User: I'm looking at an 80-residue minibinder against a TPM domain-containing protein from Tenacibaculum.
Target: MKINRLFFVLIVFVSSCKLESSKKVNFSDEINRYNYLDKPHELKFIYDFENIFSEAQSQNLYNKVLDIYSKDSLVFIFISDKKPLRRSFGESTIIINDIFKEKYDLDKIITLKMSKKTREVALAYSESLSPKINDSICLLVIKNVIKPNFKKNKYFDGINNSIDSIIKHTK
Starting design: MEVFEYVRNGTRKFYLVARSKNRAEREAELARALAIAEEYEERGYPYRIVRFYRFNWDDDDELVAVVLEVDPPELEEEEE

Backbone model:
């Protein structure tokens, strides 16, 4: 009994002190940008703020992700981030994924965010997609599909083929 | 373990990020993050596990992190 009480108290104490003393990142600017883009009142799926895609490429991606949504109830969000936060690119992608999930009352959602300017990519997904989507599958898509194409400036092929690869694993 | 927060609609959330290329270190950081989140859950504040992957396509710097979201109570009192 004493050992369990002392161990519990120590864990609680360390946990509380650590959280209170930790540095925190403010995402207000990034959050405000995405709140502004919600004015059209409908989910657009493709948010190409860096103008990576031609109009035809954007339409093709939109039709693809809309079809996937209608058939599989899976939402795929693409974002090209014009002004990314340097040290928080992945964390902001999780927050954005959560914002879309909450705003549109979604269950199965994946957000792929890139910045051509900083050459960064992040992929976040809702827990409801686990275990079919997992660490091994995401790293495989990144290494075999996204990185090879992005290194060659083939952004449309990279994104289009990554969607296909991800969907293949959700069956 | 890294901690970051944001305020959305008057609610403050904490993201406890386990980040390392070293698997053993990442798992240790995740265990600490989970211990903190469970302490908050015992106080009635839910948490969930969220995942993301980040990389730079010129480097082989591939980051895998697990994020626990915790909604502390003090922010809910500020919505008056």
């Amino acid at each position: 009994m004493k050992i369990n009480r002392l161990f519990f108290v120590l864990i609680v104490f360390v946990s509380s002190c650590k959280l209170e003393s930790s540095k925190k990142v403010n995402f207000s600017d990034e959050i405000n940008r995405y709140n502004y883009l919600d004015k059209p009142h409908e989910l657009k799926f493709i948010y190409d703020f860096e103008n990576i895609f031609s109009e035809a490429q954007s339409q093709n991606l939109y039709n693809k992700v809309l079809d996937i949504y209608s058939k599989d109830s899976l939402v795929f969000i693409f974002i090209s981030d014009k002004k990314p936060l340097r040290r928080s690119f992945g964390e902001s992608t999780i927050i954005i994924n959560d914002i879309f999930k909450e705003k549109y009352d979604l269950d199965k959602i994946i957000t792929l965010k890139m910045s051509k300017k900083t050459r960064e990519v992040a992929l976040a997904y809702s827990e409801s997609l686990s275990p079919k989507i997992n660490d091994s599958i995401c790293l495989l898509v990144i290494k075999n599909v996204i990185k090879p194409n992005f290194k060659k400036n083939k952004y449309f092929d990279g994104i289009n083929n990554s969607i296909d690869s991800i969907i293949k694993h959700t069956k | 373990m890294e901690v970051f927060e944001y305020v959305r609609n008057g609610t403050r959330k904490f993201y406890l990020v386990a980040r390392s290329k070293n698997r053993a270190e990442r798992e240790a950081e995740l265990a600490r993050a989970l211990a903190i989140a469970e302490e908050y859950e015992e106080r009635g504040y839910p948490y969930r596990i969220v995942r993301f992957y980040r990389f730079n396509w010129d480097d082989d710097d591939e980051l895998v992190a697990v994020v626990l979201e915790v909604d502390p109570p003090e922010l809910e009192e500020e919505e008056e």
How does it sit?

Reply: Mainly through its strands. In strand 1, Phe4 and Tyr6 lie against the target's Phe27, with Tyr6 also reaching Ile31 and Ile95. In strand 3, Phe52 covers Ile94 and Ala124, while Tyr53 and Phe55 pair backbone to backbone with Leu123 and Val121. Trp57, in the loop that follows, spreads over target residues from Lys116 to Tyr155. Charges frame this: the binder's Lys13, Arg48 and Arg51 face target acids, and its Asp58 and Asp60 face Arg119 and Lys147. All of this is computed, not measured: poses come from a structure prediction model, and binding changes reflect how favourably it rates each variant's interface.

User: The first variant is Val17→Thr/Phe55→Leu. Val17 packs on the target's Glu91; Phe55 pairs with Val121 and covers Val121, Ile142, Ile146 and Lys147. In which direction is binding predicted to go?

Reply: Nowhere; it is predicted to stay about level, so the starting design remains the reference. Thr17 adds a hydrogen bond to Glu91. Leu55 keeps the backbone pairing but packs only on Ile142. The new polar contact may offset the smaller side chain's lost packing.

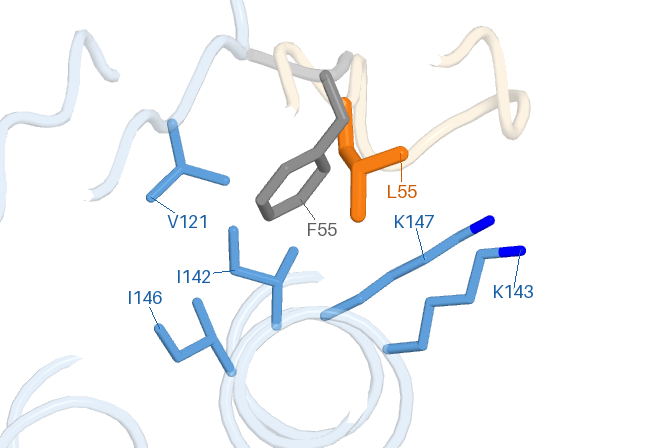
Close-up of Phe55→Leu, old side chain gray and new one orange, with target residues Val121, Ile142, Lys143, Ile146 and Lys147 in blue. Each close-up shows one of several predicted models, with close polar atoms joined by dashes; some don't hold up in repeat predictions, and the text doesn't count them.

User: Next, Phe4→Tyr/Phe52→Arg. Phe4 touches the target's Val25, Phe27 and Glu91; Phe52 lies on Gly90, Glu91, Ile94 and Ala124. True or false: predicted binding changes very little?

Reply: False; it is predicted to deteriorate badly, and the reference stands. The model no longer places the complex confidently, so no new contacts can be read. Both mutations bring polarity to largely greasy surroundings, which may be the trouble, but the pair can't be separated.

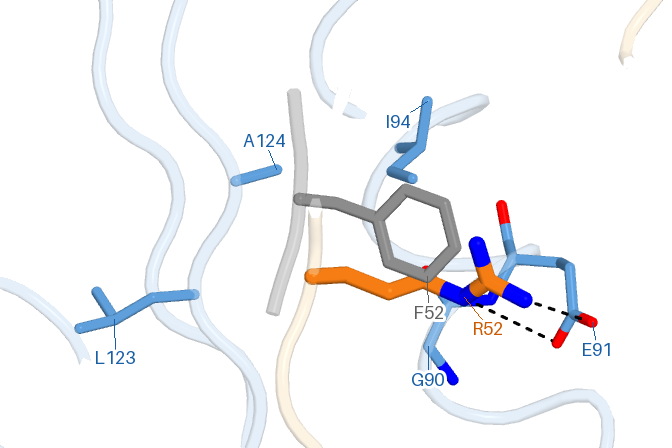
Close-up of Phe52→Arg with target residues Gly90, Glu91, Ile94, Leu123 and Ala124.

User: Assume Arg8→Tyr/Glu39→Arg is introduced. Arg8 packs on the target's Ile99, and helix residue Glu39 on Val12. Is binding predicted to drop?

Reply: No, it is predicted to stay level, and the reference is kept. Tyr8 still packs on Ile99, while Arg39 finds no lasting partner. Tyrosine's ring probably covers Ile99 about as well as arginine's long chain does.

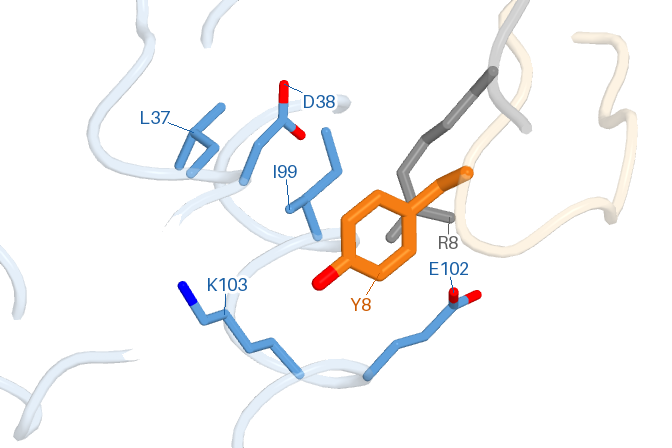
Close-up of Arg8→Tyr with target residues Leu37, Asp38, Ile99, Glu102 and Lys103.

User: Characterise the predicted outcome of Met1→Phe/Glu39→Leu. Met1 only grazes the target's Lys18, and Glu39 again starts on Val12.

Reply: Essentially unchanged binding is predicted, with no new reference. Phe1 now packs on Lys18, and Leu39 loses Val12. Elsewhere, Tyr6 gains a hydrogen bond to the target's Asn32. The larger side chain at position 1 does gain contact, but apparently not enough to matter.

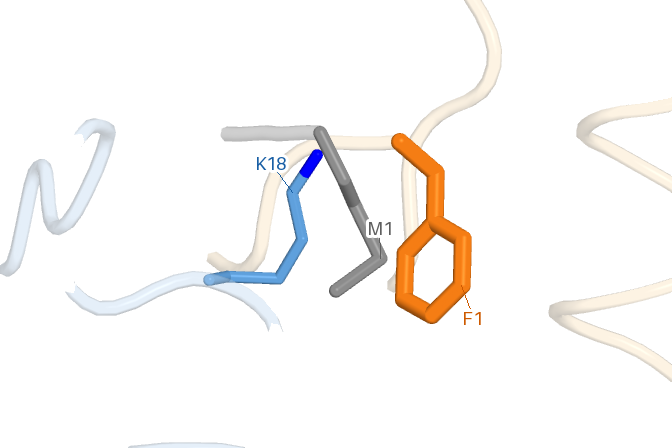
Close-up of Met1→Phe with target residue Lys18.

User: Does Arg32→Lys/Asp58→Glu compromise predicted binding relative to the reference? Arg32 sits near the target's Lys18, a like charge; Asp58 forms a salt bridge with Arg119.

Reply: No, it is predicted to match it, so the reference stays. Lys32 has no steady target contact, and Glu58 loses the salt bridge, remaining only marginally near Arg119. The binder's Asn56 and Trp57 still hold Arg119, which may cushion the loss.

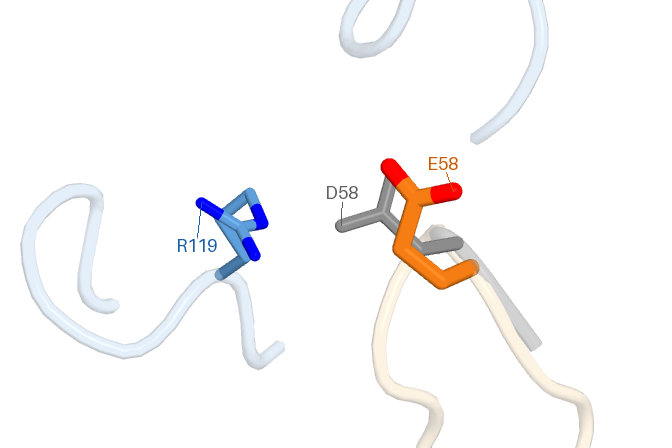
Close-up of Asp58→Glu with target residue Arg119.

User: Would Glu42→Val/Tyr53→Val likely compromise the hold? Glu42 touches nothing on the target. Tyr53 pairs with Leu123, packs on Tyr125, Asp135, Cys138 and Leu139, and hydrogen-bonds to Asp135.

Reply: Unlikely; the predicted hold stays about the same, as does the reference. Val53 keeps the backbone pairing and packs on Asp135, Cys138, Leu139 and Ile142, though it loses Tyr125 and the side-chain hydrogen bond. Valine is greasy too, which probably preserves enough of the packing. Val42 still makes no steady contact.

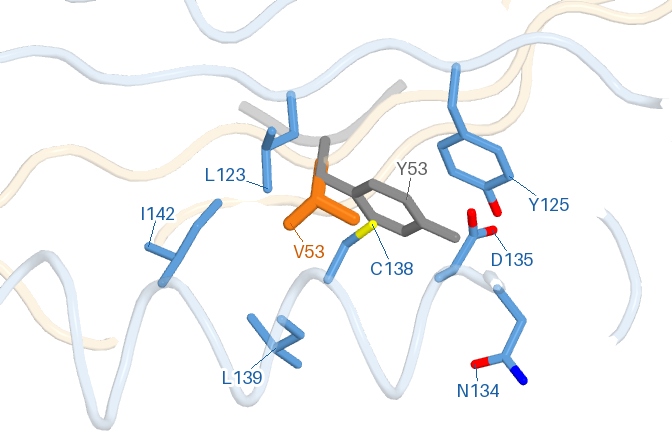
Close-up of Tyr53→Val with target residues Leu123, Tyr125, Asn134, Asp135, Cys138, Leu139 and Ile142.

User: In which direction does Phe4→Asn/Tyr6→Met push predicted binding? Phe4 rests on the target's Val25, Phe27 and Glu91, Tyr6 on Phe27, Ile31 and Ile95.

Reply: Sharply downward, by prediction; the reference holds. The pose is too uncertain to show replacement contacts. Two aromatic side chains disappear from a greasy patch at once, a plausible cause, though the variant doesn't say which matters more.

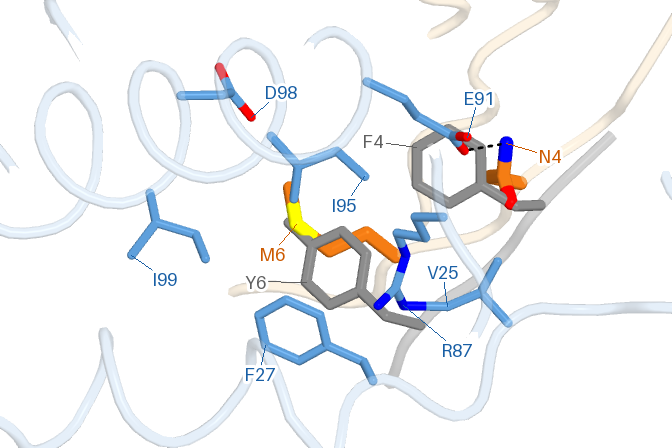
Close-up of Phe4→Asn and Tyr6→Met with target residues Val25, Phe27, Arg87, Glu91, Ile95, Asp98 and Ile99.

User: True or false: Leu16→Gln/Glu39→Asp changes predicted binding very little? Leu16 is only marginally near the target's Leu19, and Glu39 packs on Val12.

Reply: False; a large deterioration is predicted, and the reference is retained. The model loses confidence in the complex. Such slight starting contacts don't explain so big a fall, and Glu39 was replaced twice before, in other pairs, without a predicted loss.

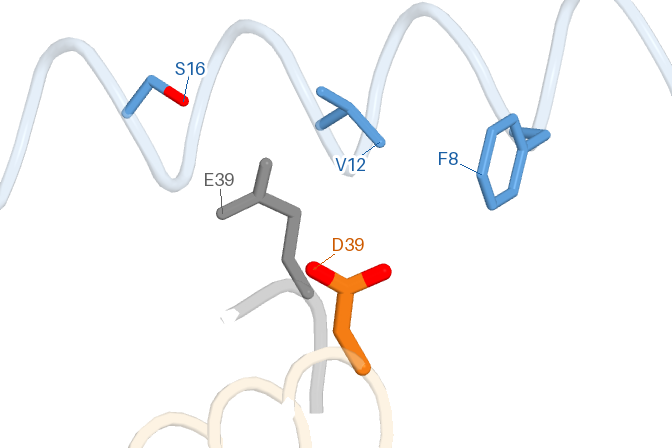
Close-up of Glu39→Asp, the variant laid onto the earlier design's pose, with target residues Phe8, Val12 and Ser16.

User: Assume Arg8→Lys/Tyr53→Gln. Arg8 packs on the target's Ile99; Tyr53 has the contacts we went through for its valine variant. Is binding predicted to drop?

Reply: Yes, a plain drop is predicted, so the reference is unchanged. No dependable new contacts emerge. Gln53 is polar where valine was tolerated, which may hurt beside Cys138 and Leu139, but Lys8 could contribute too.

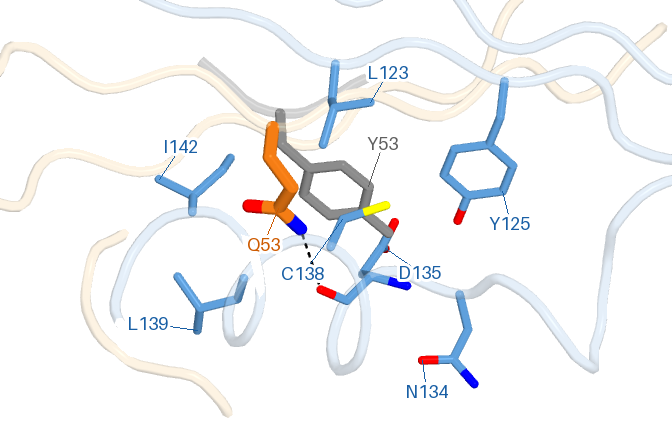
Close-up of Tyr53→Gln with target residues Leu123, Tyr125, Asn134, Asp135, Cys138, Leu139 and Ile142.

User: Characterise the predicted outcome of Val3→Met/Val17→Ala. Val3 packs on the target's Leu19 and Ser22, Val17 on Glu91.

Reply: Severely impaired binding is predicted, and the reference remains. The complex can't be placed reliably. Ala17 offers less surface than valine, but the modest contacts at stake don't account for a fall this large.

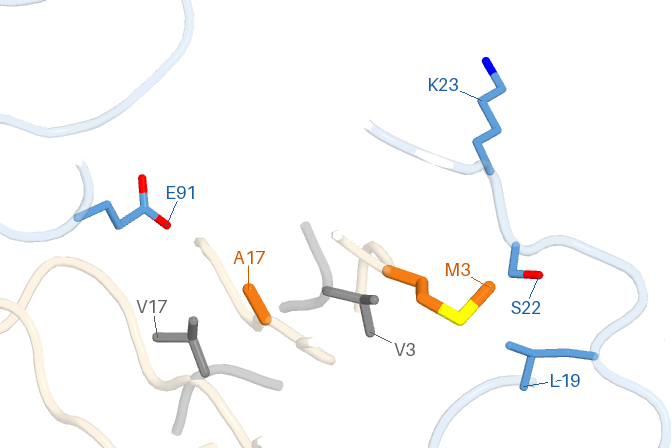
Close-up of Val3→Met and Val17→Ala with target residues Leu19, Ser22, Lys23 and Glu91.

User: Does Phe55→Tyr/Asp60→Val compromise predicted binding? Phe55 covers the target's Val121, Ile142, Ile146 and Lys147; Asp60 forms a salt bridge with Lys147.

Reply: Yes, it is predicted to compromise it plainly; the reference stays put. New contacts can't be read with confidence. Val60 cannot pair with Lys147's charge, and Tyr55 brings a polar hydroxyl to a greasy pocket. Either could be responsible.

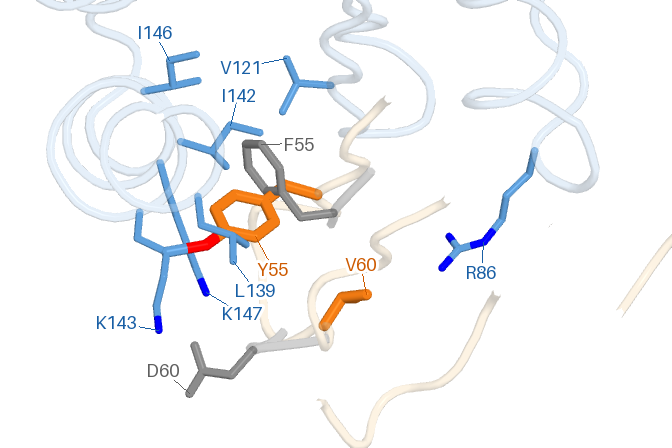
Close-up of Phe55→Tyr and Asp60→Val with target residues Arg86, Val121, Leu139, Ile142, Lys143, Ile146 and Lys147.

User: Would Ile36→Arg/Arg51→Ile likely compromise the hold? Ile36 packs on the target's Ser15; Arg51 packs on Tyr125 and forms a salt bridge with Glu127.

Reply: Yes, a severe loss is predicted, and the reference is not replaced. The modelled pose is unreliable. Uncharged Ile51 cannot answer Glu127, a likely part of the problem, though Arg36 arrives with it.

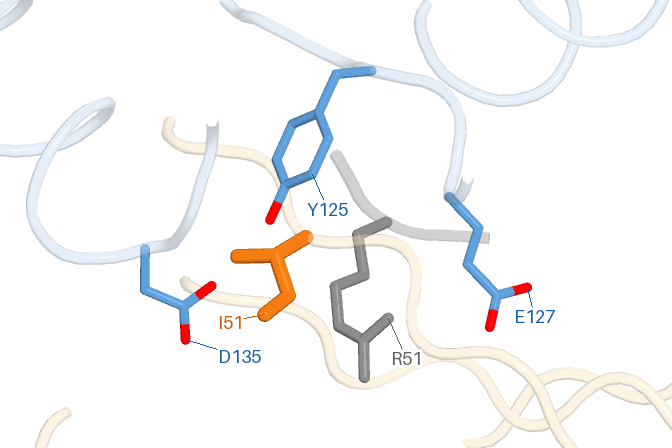
Close-up of Arg51→Ile with target residues Tyr125, Glu127 and Asp135.

User: In which direction does Glu5→Thr/Glu69→Asn push predicted binding? Glu5 makes only marginal contact around the target's Lys24 to Phe27, and Glu69 sits near Asp98, a like charge.

Reply: Upward, by prediction, and this variant becomes the new reference. Thr5 pairs backbone to backbone with Val25 and Phe27, and Asn69 hydrogen-bonds to Asp98. Elsewhere, the binder's Arg26 gains a salt bridge with Asp135. Removing a negative charge beside Asp98 probably helps, but the two mutations' shares are unknown.

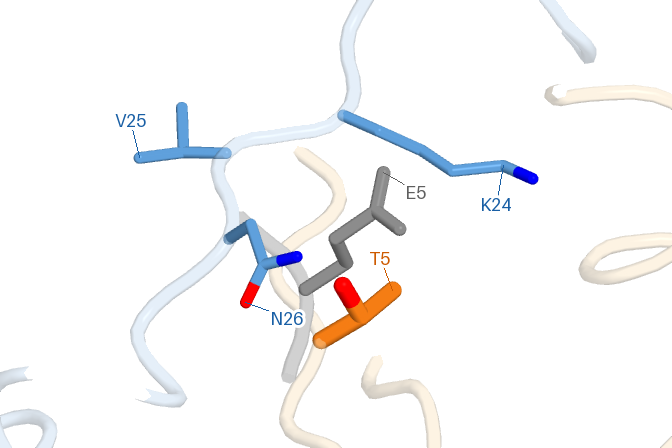
Close-up of Glu5→Thr with target residues Lys24, Val25 and Asn26.

User: On that new reference, true or false: Lys13→Glu/Arg48→Lys changes predicted binding very little? Lys13 forms a salt bridge with the target's Glu102; Arg48 bridges Asp98 and Glu102 and packs on Lys101.

Reply: False; binding is predicted to deteriorate greatly, so the Thr5/Asn69 design stays the reference. No trustworthy pose remains. Glu13 would set negative against negative at Glu102, a likely cause, whereas Lys48 at least keeps its charge.

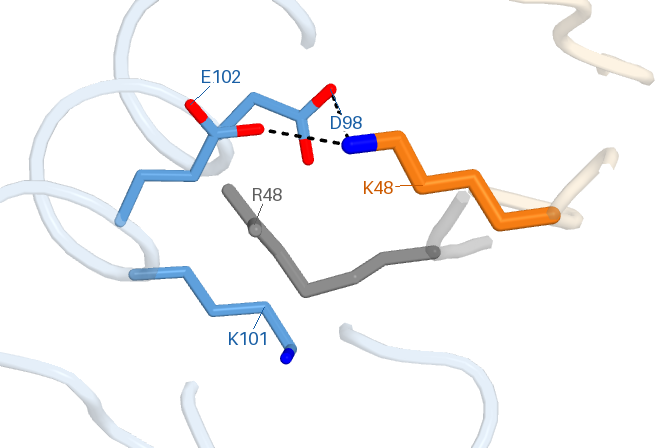
Close-up of Arg48→Lys with target residues Asp98, Lys101 and Glu102.

User: Assume Glu2→Arg/Val3→Ile is introduced. Glu2 sits near the target's Glu91, a like charge; Val3 now packs on Lys24 and pairs with Val25's backbone. Is binding predicted to drop?

Reply: No, it is predicted to rise by a large margin, giving a new reference. Arg2 forms a salt bridge with Glu91, while Ile3 has no steady target contact. The binder's Arg8 also gains a salt bridge with Glu102. Turning a repulsion into an attraction is the likely reason, though Ile3 came along with it.

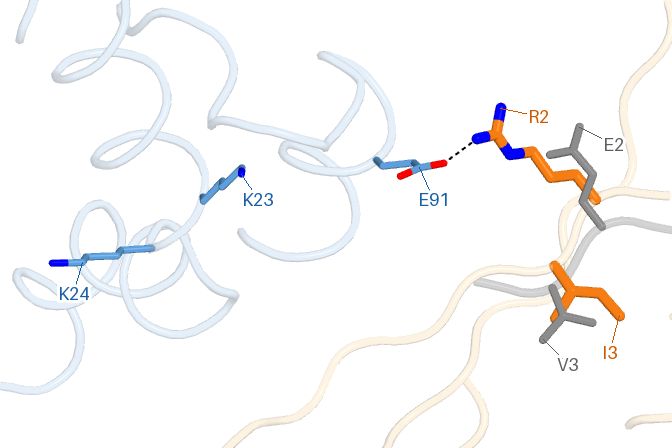
Close-up of Val3→Ile and Glu2→Arg with target residues Lys23, Lys24 and Glu91.

User: So which design ends up best?

Reply: That last one, carrying Arg2, Ile3, Thr5 and Asn69. It is predicted to bind far better than the start, with a confidently modelled interface.
Final design: MRIFTYVRNGTRKFYLVARSKNRAEREAELARALAIAEEYEERGYPYRIVRFYRFNWDDDDELVAVVLNVDPPELEEEEE

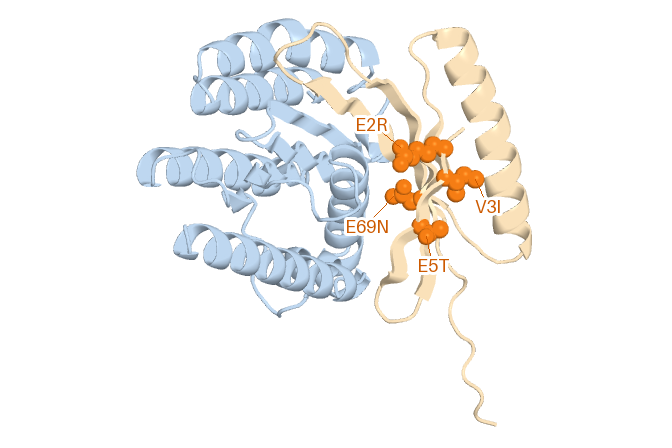
The whole final complex, target pale blue and binder pale orange, with the side chains that differ from the start as orange spheres.

User: What does this target want from a binder?

Reply: The predictions favor positive charge facing its acids: Arg2 at Glu91, Lys13 and Arg48 at Asp98, Arg51 at Glu127. They disfavor binder acids there; both improvements removed one or more, though always in pairs of mutations.

Between those charges, the target's Ile94, Ile95 and Ile99 suit the aromatics Phe4, Tyr6 and Phe52; every variant altering them fell, but none isolates a single position. Positions 53 and 55 want greasy side chains: valine and leucine were tolerated there, while the pairs containing Gln53 or Tyr55 fell. Trp57, never varied, has the broadest contact of all and looks worth keeping.

Near Arg119 and Lys147, acids make sense. Asp58 tolerates glutamate, and losing Asp60 coincided with a drop. Positions 1, 32 and 39 look more forgiving, although one pair including Asp39 failed for reasons the contacts don't show. Whether any of these designs really binds remains unknown.